# A nanobody against a cystatin domain

The starting design is a nanobody that sits across the strands and loops of a cystatin domain-containing protein, with its CDR3 reaching to a helix. The structures and changes in binding described here are a computational model's predictions, not observations.

Target: MSGMPGGTSNARDADAETQSILDQVKSQAEEKAGKSFSQFVAKQVATQVVAGTNFFVKADIGNGEQVHVRIFRSLPPAQALSVHSIQTGKTASDPLVHF

Starting design: QVQLVESGGGLVQAGGSLRLSCTASGYTSDIAAMAWYRQAPGKERELVAAIANNGYIHYADSVKGRFTISRDNTKNTVSLQMDSLKPEDTAVYYCNAMSMRPGSVSSKYFWGQGTQVTVSS

Computed backbone of the complex, before any changes:
Amino acid sequence: MSGMPGGTSNARDADAETQSILDQVKSQAEEKAGKSFSQFVAKQVATQVVAGTNFFVKADIGNGEQVHVRIFRSLPPAQALSVHSIQTGKTASDPLVHF
Amino acid sequence: QVQLVESGGGLVQAGGSLRLSCTASGYTSDIAAMAWYRQAPGKERELVAAIANNGYIHYADSVKGRFTISRDNTKNTVSLQMDSLKPEDTAVYYCNAMSMRPGSVSSKYFWGQGTQVTVSS
């Protein structure tokens, strides 16, 4: 039994649903990163349930660069996705952690 | 499938108190958070308070200091203690549950039928 401090799940391999979330927020992520991404491929995800859900996603943006994106999904009825913050200059070996 | 049943609504004078309860049944093992919403006549349904299994609690600004959300140890019942009630708290109050399997980014939301709270001046 693990009760993770802070209520954030362990990072795990991303799935198609995680990719769909990234696809919906790509423009917001690019705006916050200050650059366009040639690809935006989800690699790992962790979740935190709050008043809504925080997603922490490790994503491959091409040319060996990764970003870590924090995305918030609001509660009903909106259930809107927004990019809270983004960490650039990451590599595949950088662990996905709460930020 | 989760079923939610609210109780505890009613008519109360301004300054008074009510306690709402909501009991979940069915597939309750994946419930990750429960919440109270309210909808006043002519307004959109709005979040009042939420409590997550990980201990996170959130209140709408309009109710902070007056309302307290809590959950019993079984996680099947969430309560909303409403103190210092005002006429503007008059609304139908809805219980909400969010189910999210561990390891998933998908969630499902379930709603109760609502319980009327009326605060007279």

Numbering runs sequentially along each chain, without an antibody scheme. The binder's CDR2 lies against target G7 and V49 to A51, while its framework meets target L75 and P76. In CDR3, V105 sits between the target's helix (E17, I21) and strands (V45, F55). Each mutant is made from, and compared with, the best design so far, called the template.

## CDR2 and the helix-facing part of CDR3

The first mutant combines A52M and H58V in CDR2, where A52 only grazes target V49 and H58 rests on target A51. Predicted affinity falls, and the template stays. M52 packs against target V49 and V50, and V58 still meets A51. However, binder N54 loses its contact with target G7 and its hydrogen bond to the V49 backbone, and binder Y56 leaves target V50. The larger methionine may displace its neighbours, though neither change is tested alone.

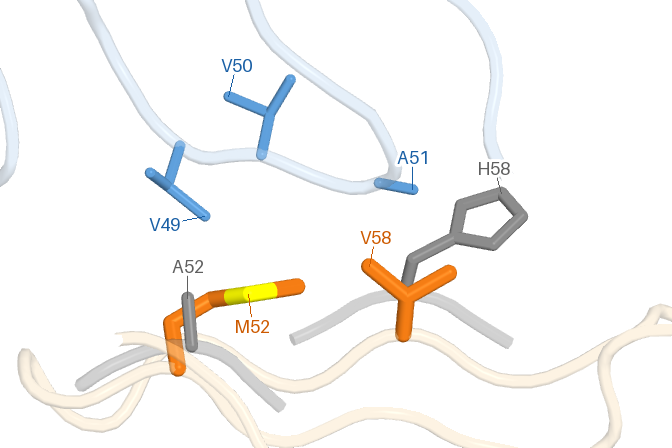
A52M and H58V beside target V49, V50 and A51, with old side chains gray, new ones orange and target residues blue. Dashes in these pictures mark polar contacts in a single prediction; some don't hold up in repeat predictions, and the text doesn't count them.

V105I and S106G alter the valine between helix and strands and the serine that hydrogen-bonds to target E17. By the model, this mutant is less likely to bind, and it is set aside. I105 adds target T18 and T47 to the valine's contacts, and G106 bonds to E17 through its backbone, but binder M100 comes off target T53. Crowding by isoleucine or a looser loop with glycine could be responsible.

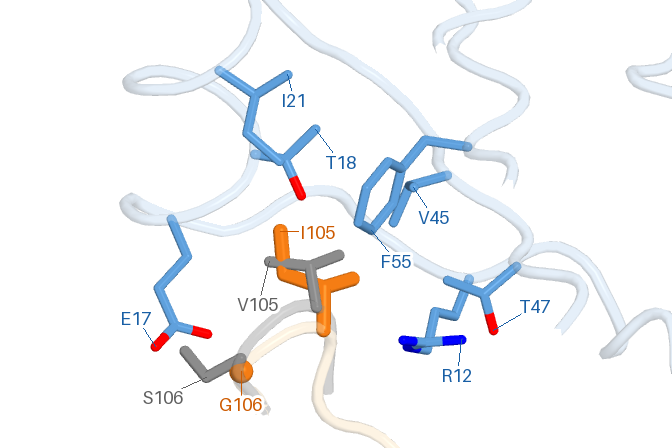
V105I and S106G with target E17, T18, I21, V45, T47 and F55.

V105S puts a small polar residue where valine touches target E17, I21, V45 and F55. Predicted affinity is about unchanged, so the template keeps valine. Serine gives up target I21 and V45 but hydrogen-bonds to R12, D15 and T18. Nearby, the backbone of binder S104 gains a bond to target R12, and binder S106 loses its bond to E17. The site has a polar rim, and bonds there seem to offset the lost hydrophobic packing.

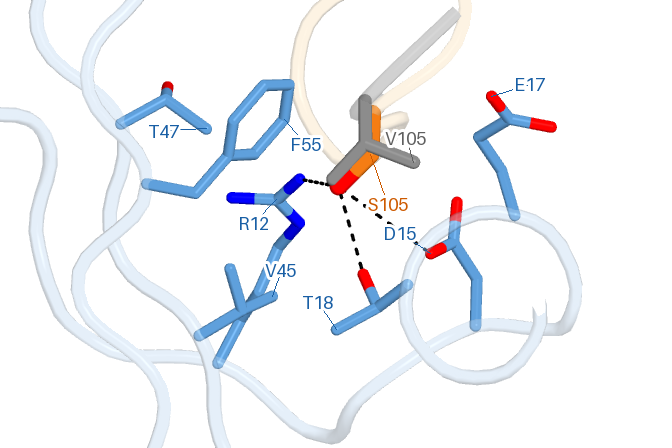
V105S with target R12, D15, E17, T18 and F55.

## Around target V49 and R73

The next mutant pairs N54Y with S107E. N54 touches target G7 and bonds to the V49 backbone, while S107 hydrogen-bonds to target R73. Predicted affinity rises, and both changes enter the template. Y54 lacks the backbone bond but lies against target G6 and G7, where the absence of side chains can suit a flat ring. E107 forms a salt bridge with target R73 and a hydrogen bond to T53. Either change, or both, could supply the gain.

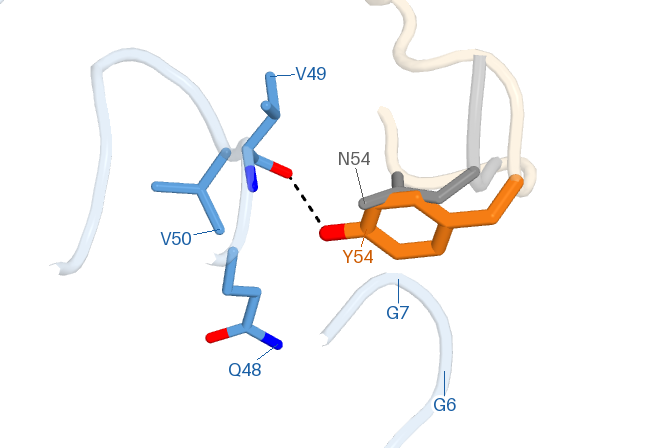
N54Y with target G6, G7, Q48, V49 and V50.

In CDR1, A32R lengthens a side chain that rests against target V49. The model makes this mutant more likely to bind, and R32 is carried forward. Arginine touches the same valine and finds no new partner, so the contacts do not explain the improvement.

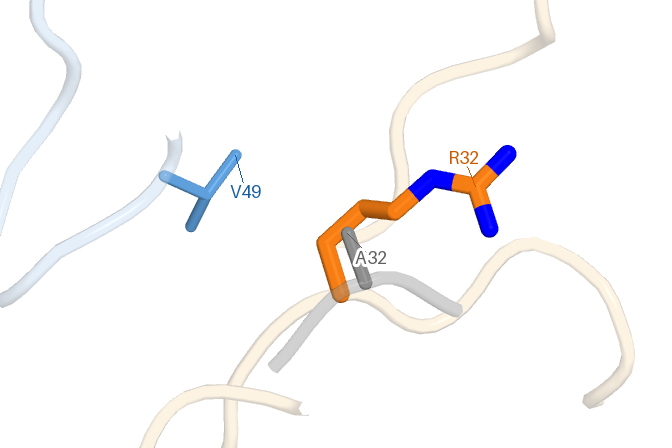
A32R beside target V49.

V105P and E107G replace the valine facing the target helix and the glutamate bonded to target T53 and R73. Predicted affinity falls sharply, and neither change is kept. P105 trades target V45 for T18 and retains the backbone bond to R73. G107 hardly reaches R73, and binder Y37 loses its hold on target P76. Removing the salt bridge is a likely cost, and proline may also restrict the loop's shape.

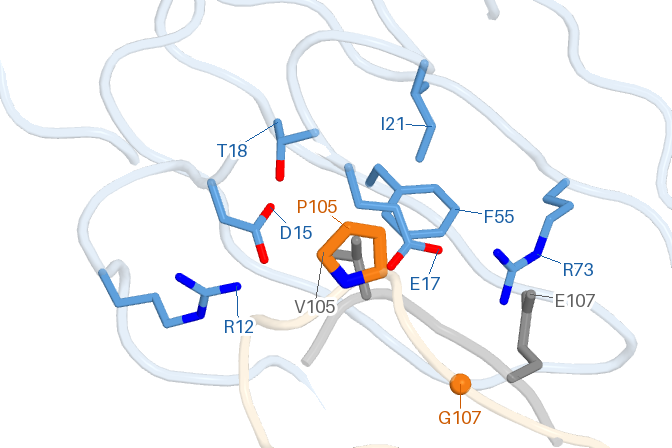
V105P and E107G with target E17, T18, I21, F55 and R73.

## Along the target loop from L75 to Q79

G103N comes with Y109D. The G103 backbone bonds to target R12, and Y109 lies on target P76. The pair is less likely to bind, by the model, leaving the template as it is. N103 preserves the backbone bond, but D109 makes only glancing contact with target P76 and Q79. Binder E107 shifts its hydrogen bond from target T53 to Q79, and binder S104 gains one to target E17. The loss plausibly comes from replacing a ring against proline with a short, charged group.

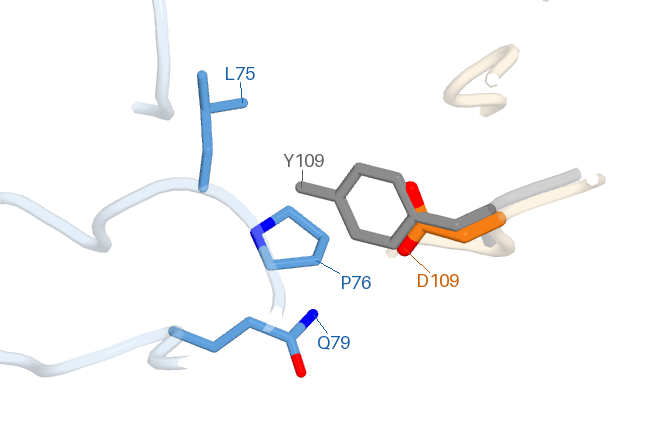
Y109D with target L75, P76 and Q79.

Y109F removes just the hydroxyl from the ring on target P76. Predicted affinity holds about level, and tyrosine stays. Phenylalanine makes the same contact, which suggests that the ring matters more here than its hydroxyl.

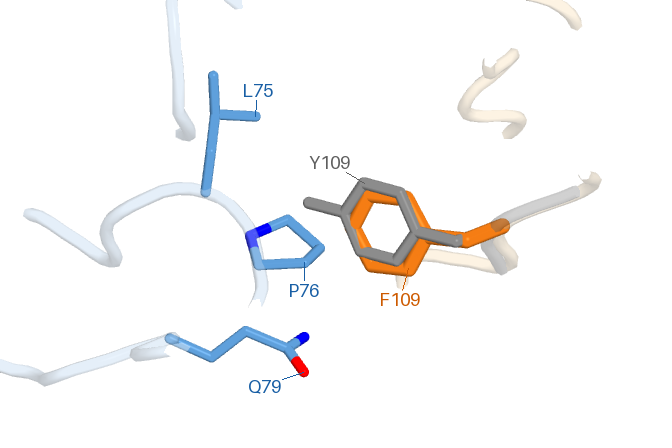
Y109F with target L75, P76 and Q79.

Another mutant joins A33L to G103N. A33 scarcely reaches target V49 and V50, and G103 has its backbone bond to target R12. Predicted affinity rises, making this the new template. L33 spans target V49 and L75, while N103 only brushes target R12 and D15, and binder S104 takes over the backbone bond to R12. Binder Y54 now bonds to the target V49 backbone and Y109 reaches target L75, although binder Y37 and A52 lose some packing. Leucine filling a hydrophobic gap is the likelier explanation, but it is not tested apart from N103.

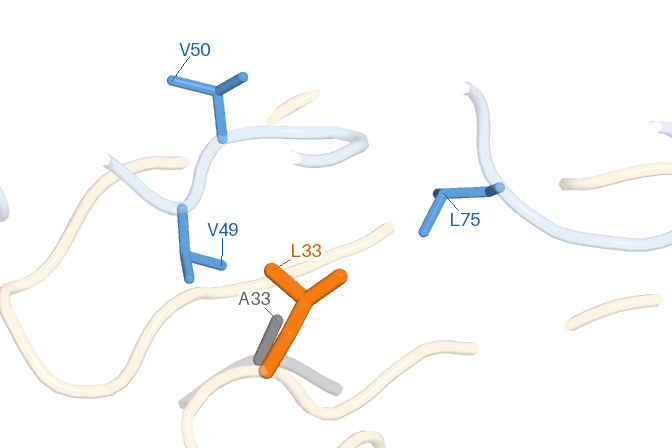
A33L with target V49, V50 and L75.

## The target's glycine pair and the CDR3 contacts

Y54F and E107M remove polar groups at two sites. Y54 covers target G6 and G7 and bonds to the V49 backbone, and E107 pairs with target T53 and R73. The model finds the mutant less likely to bind, so both changes are dropped. F54 still covers the glycines and M107 lies against T53 and R73, but the hydrogen bonds and salt bridge are gone. Binder Y56 and Y109 also lose contacts. Packing alone apparently cannot replace the polar interactions at one or both sites.

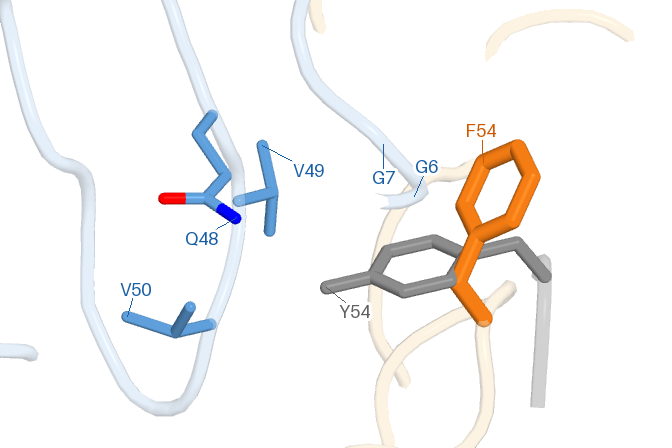
Y54F with target G6, G7 and V49.

V105P is now combined with Y109L. In the template, V105 touches target E17, I21, V45 and F55, and Y109 touches target L75, P76 and Q79. There is a large fall in predicted affinity, and the template stands. Proline again exchanges target V45 for T18, and L109 reaches only P76. Binder S104, S106 and E107 lose their bonds to target R12, E17 and T53, respectively, though new ones form to D15 and Q79. Both proline mutants fare very poorly, which points to an unfavorable backbone constraint, but each carries a second change.

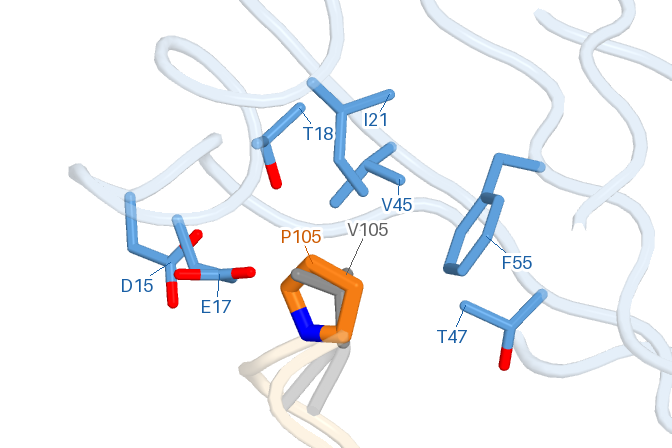
V105P with target E17, T18, I21, V45 and F55.

P102R replaces a CDR3 proline that only skims target R12. By the model, binding is about as likely as before, and P102 remains. R102 bonds to target R12 through its backbone. The new side chain finds no partner, which may be why little changes.

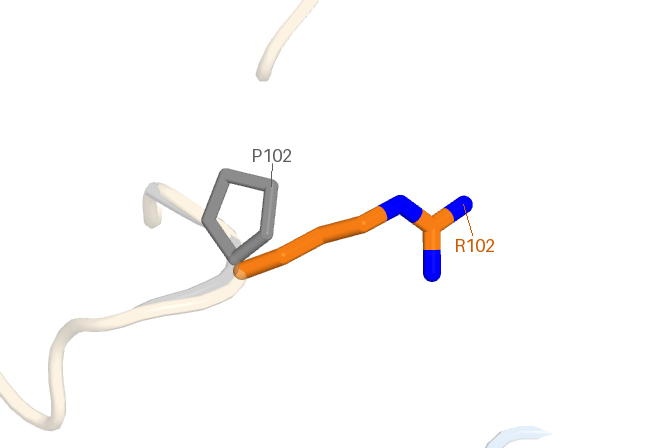
P102R, with no target residue close enough to be drawn.

R32E reverses the charge of a residue lying on target V49, and the accompanying S106A removes a hydroxyl bonded to target E17. Predicted affinity barely moves, so the template is retained. E32 still touches V49, and A106 rests against E17. Binder P102 gains a bond to target R12, and S104 and V105 gain bonds to target D15, while binder Y109 leaves target L75 and Q79. Unless the effects cancel, neither the positive charge at 32 nor the hydroxyl at 106 seems essential.

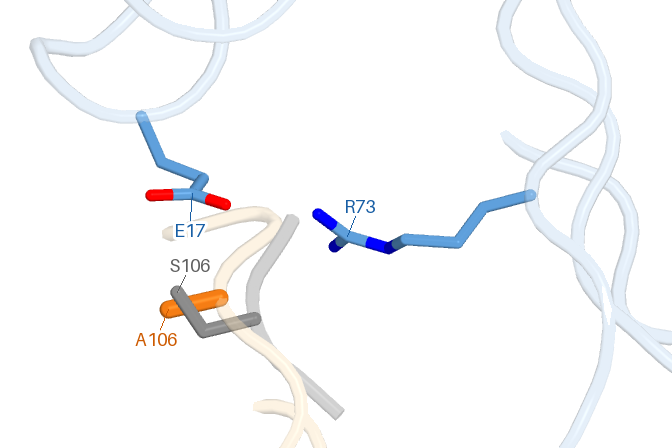
S106A with target E17 and R73.

Y54N and E107T shorten the residue covering target G6 and G7 and the one bridging target T53 and R73. Predicted affinity falls, and the template keeps Y54 and E107. N54 holds the bond to the target V49 backbone but leaves the glycines. T107 hydrogen-bonds to R73 without a salt bridge or a bond to T53, and binder Y109 loses target L75 and Q79. Hydrogen bonds alone seem not to match the ring and charge together.

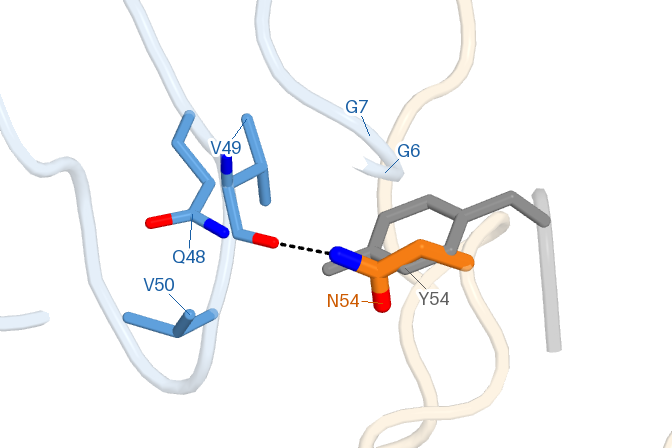
Y54N with target G6, G7 and V49.

## The hydrophobic patches under CDR1 and CDR3

L33I moves the branch point of the side chain spanning target V49 and L75. This mutant is less likely to bind, by the model, and leucine stays. I33 keeps V49 but misses L75, and binder S104 loses its backbone bond to target R12. Added packing by binder Y37, Y54 and E107 does not compensate. Since the two residues are equal in size, leucine's shape and reach probably account for the difference.

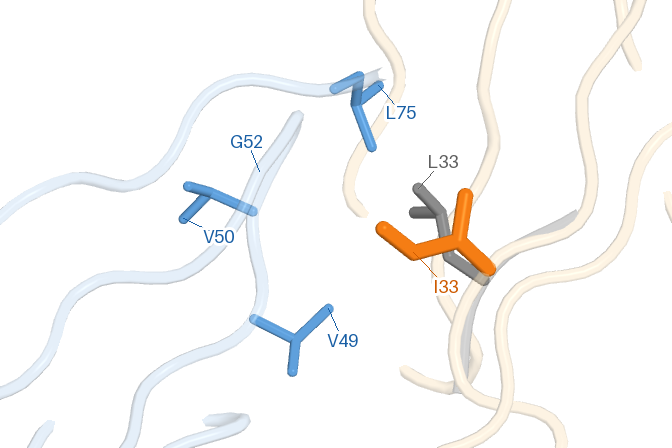
L33I with target V49, V50, G52 and L75.

V105W places a bulky ring where valine meets target E17, I21, V45 and F55. Predicted affinity falls, and the change is not adopted. W105 keeps target V45 and the backbone bond to R73, but lies against S9, R12 and T47 in place of E17, I21 and F55. Binder S104 again loses its bond to target R12. Tryptophan appears too large for the valine's niche.

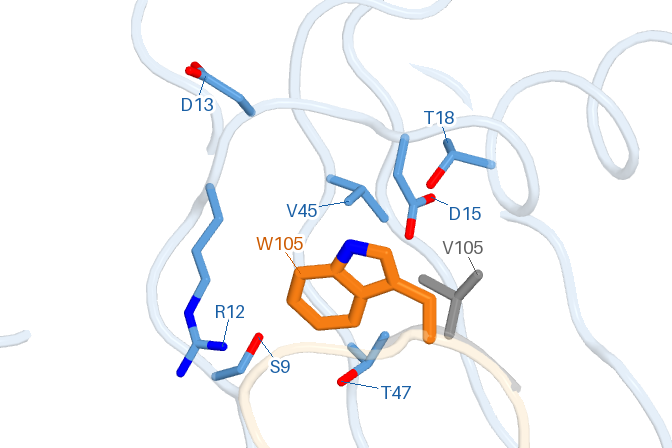
V105W with target S9, R12, V45 and T47.

## The whole interface

The best design carries A32R, A33L, N54Y, G103N and S107E. Its predicted affinity is far above that of the start, and its interface is modelled with confidence.

Final design: QVQLVESGGGLVQAGGSLRLSCTASGYTSDIRLMAWYRQAPGKERELVAAIANYGYIHYADSVKGRFTISRDNTKNTVSLQMDSLKPEDTAVYYCNAMSMRPNSVSEKYFWGQGTQVTVSS

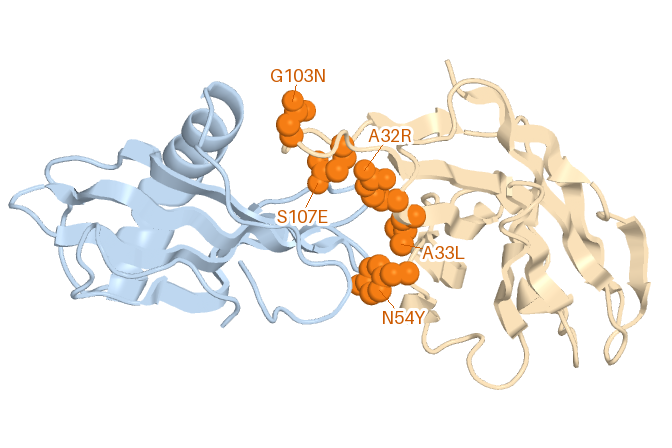
The final complex, with the target pale blue, the binder pale orange and side chains that differ from the start as orange spheres.

The predictions favor a binder that covers the target's hydrophobic V49, L75 and P76 and makes polar contacts around them. That means leucine at binder position 33 to span V49 and L75, and an aromatic ring at 109 on P76, alongside the unchanged framework residues Y37, L47 and W111. Arginine does better than alanine at 32, though its charge appears dispensable.

Tyrosine at 54 and glutamate at 107 are favored as a pair, since they are never compared singly. The first offers a ring to target G6 and G7 and a hydroxyl to the V49 backbone, and the second offers a carboxylate to target R73 and T53. Position 105 suits a small residue, either valine or serine.

The model disfavors tryptophan at 105 and isoleucine at 33. On the less direct evidence of paired changes, it also argues against proline at 105, losing the ring at 109, removing the charge at 107, and added bulk at 52 that may disturb the rest of CDR2.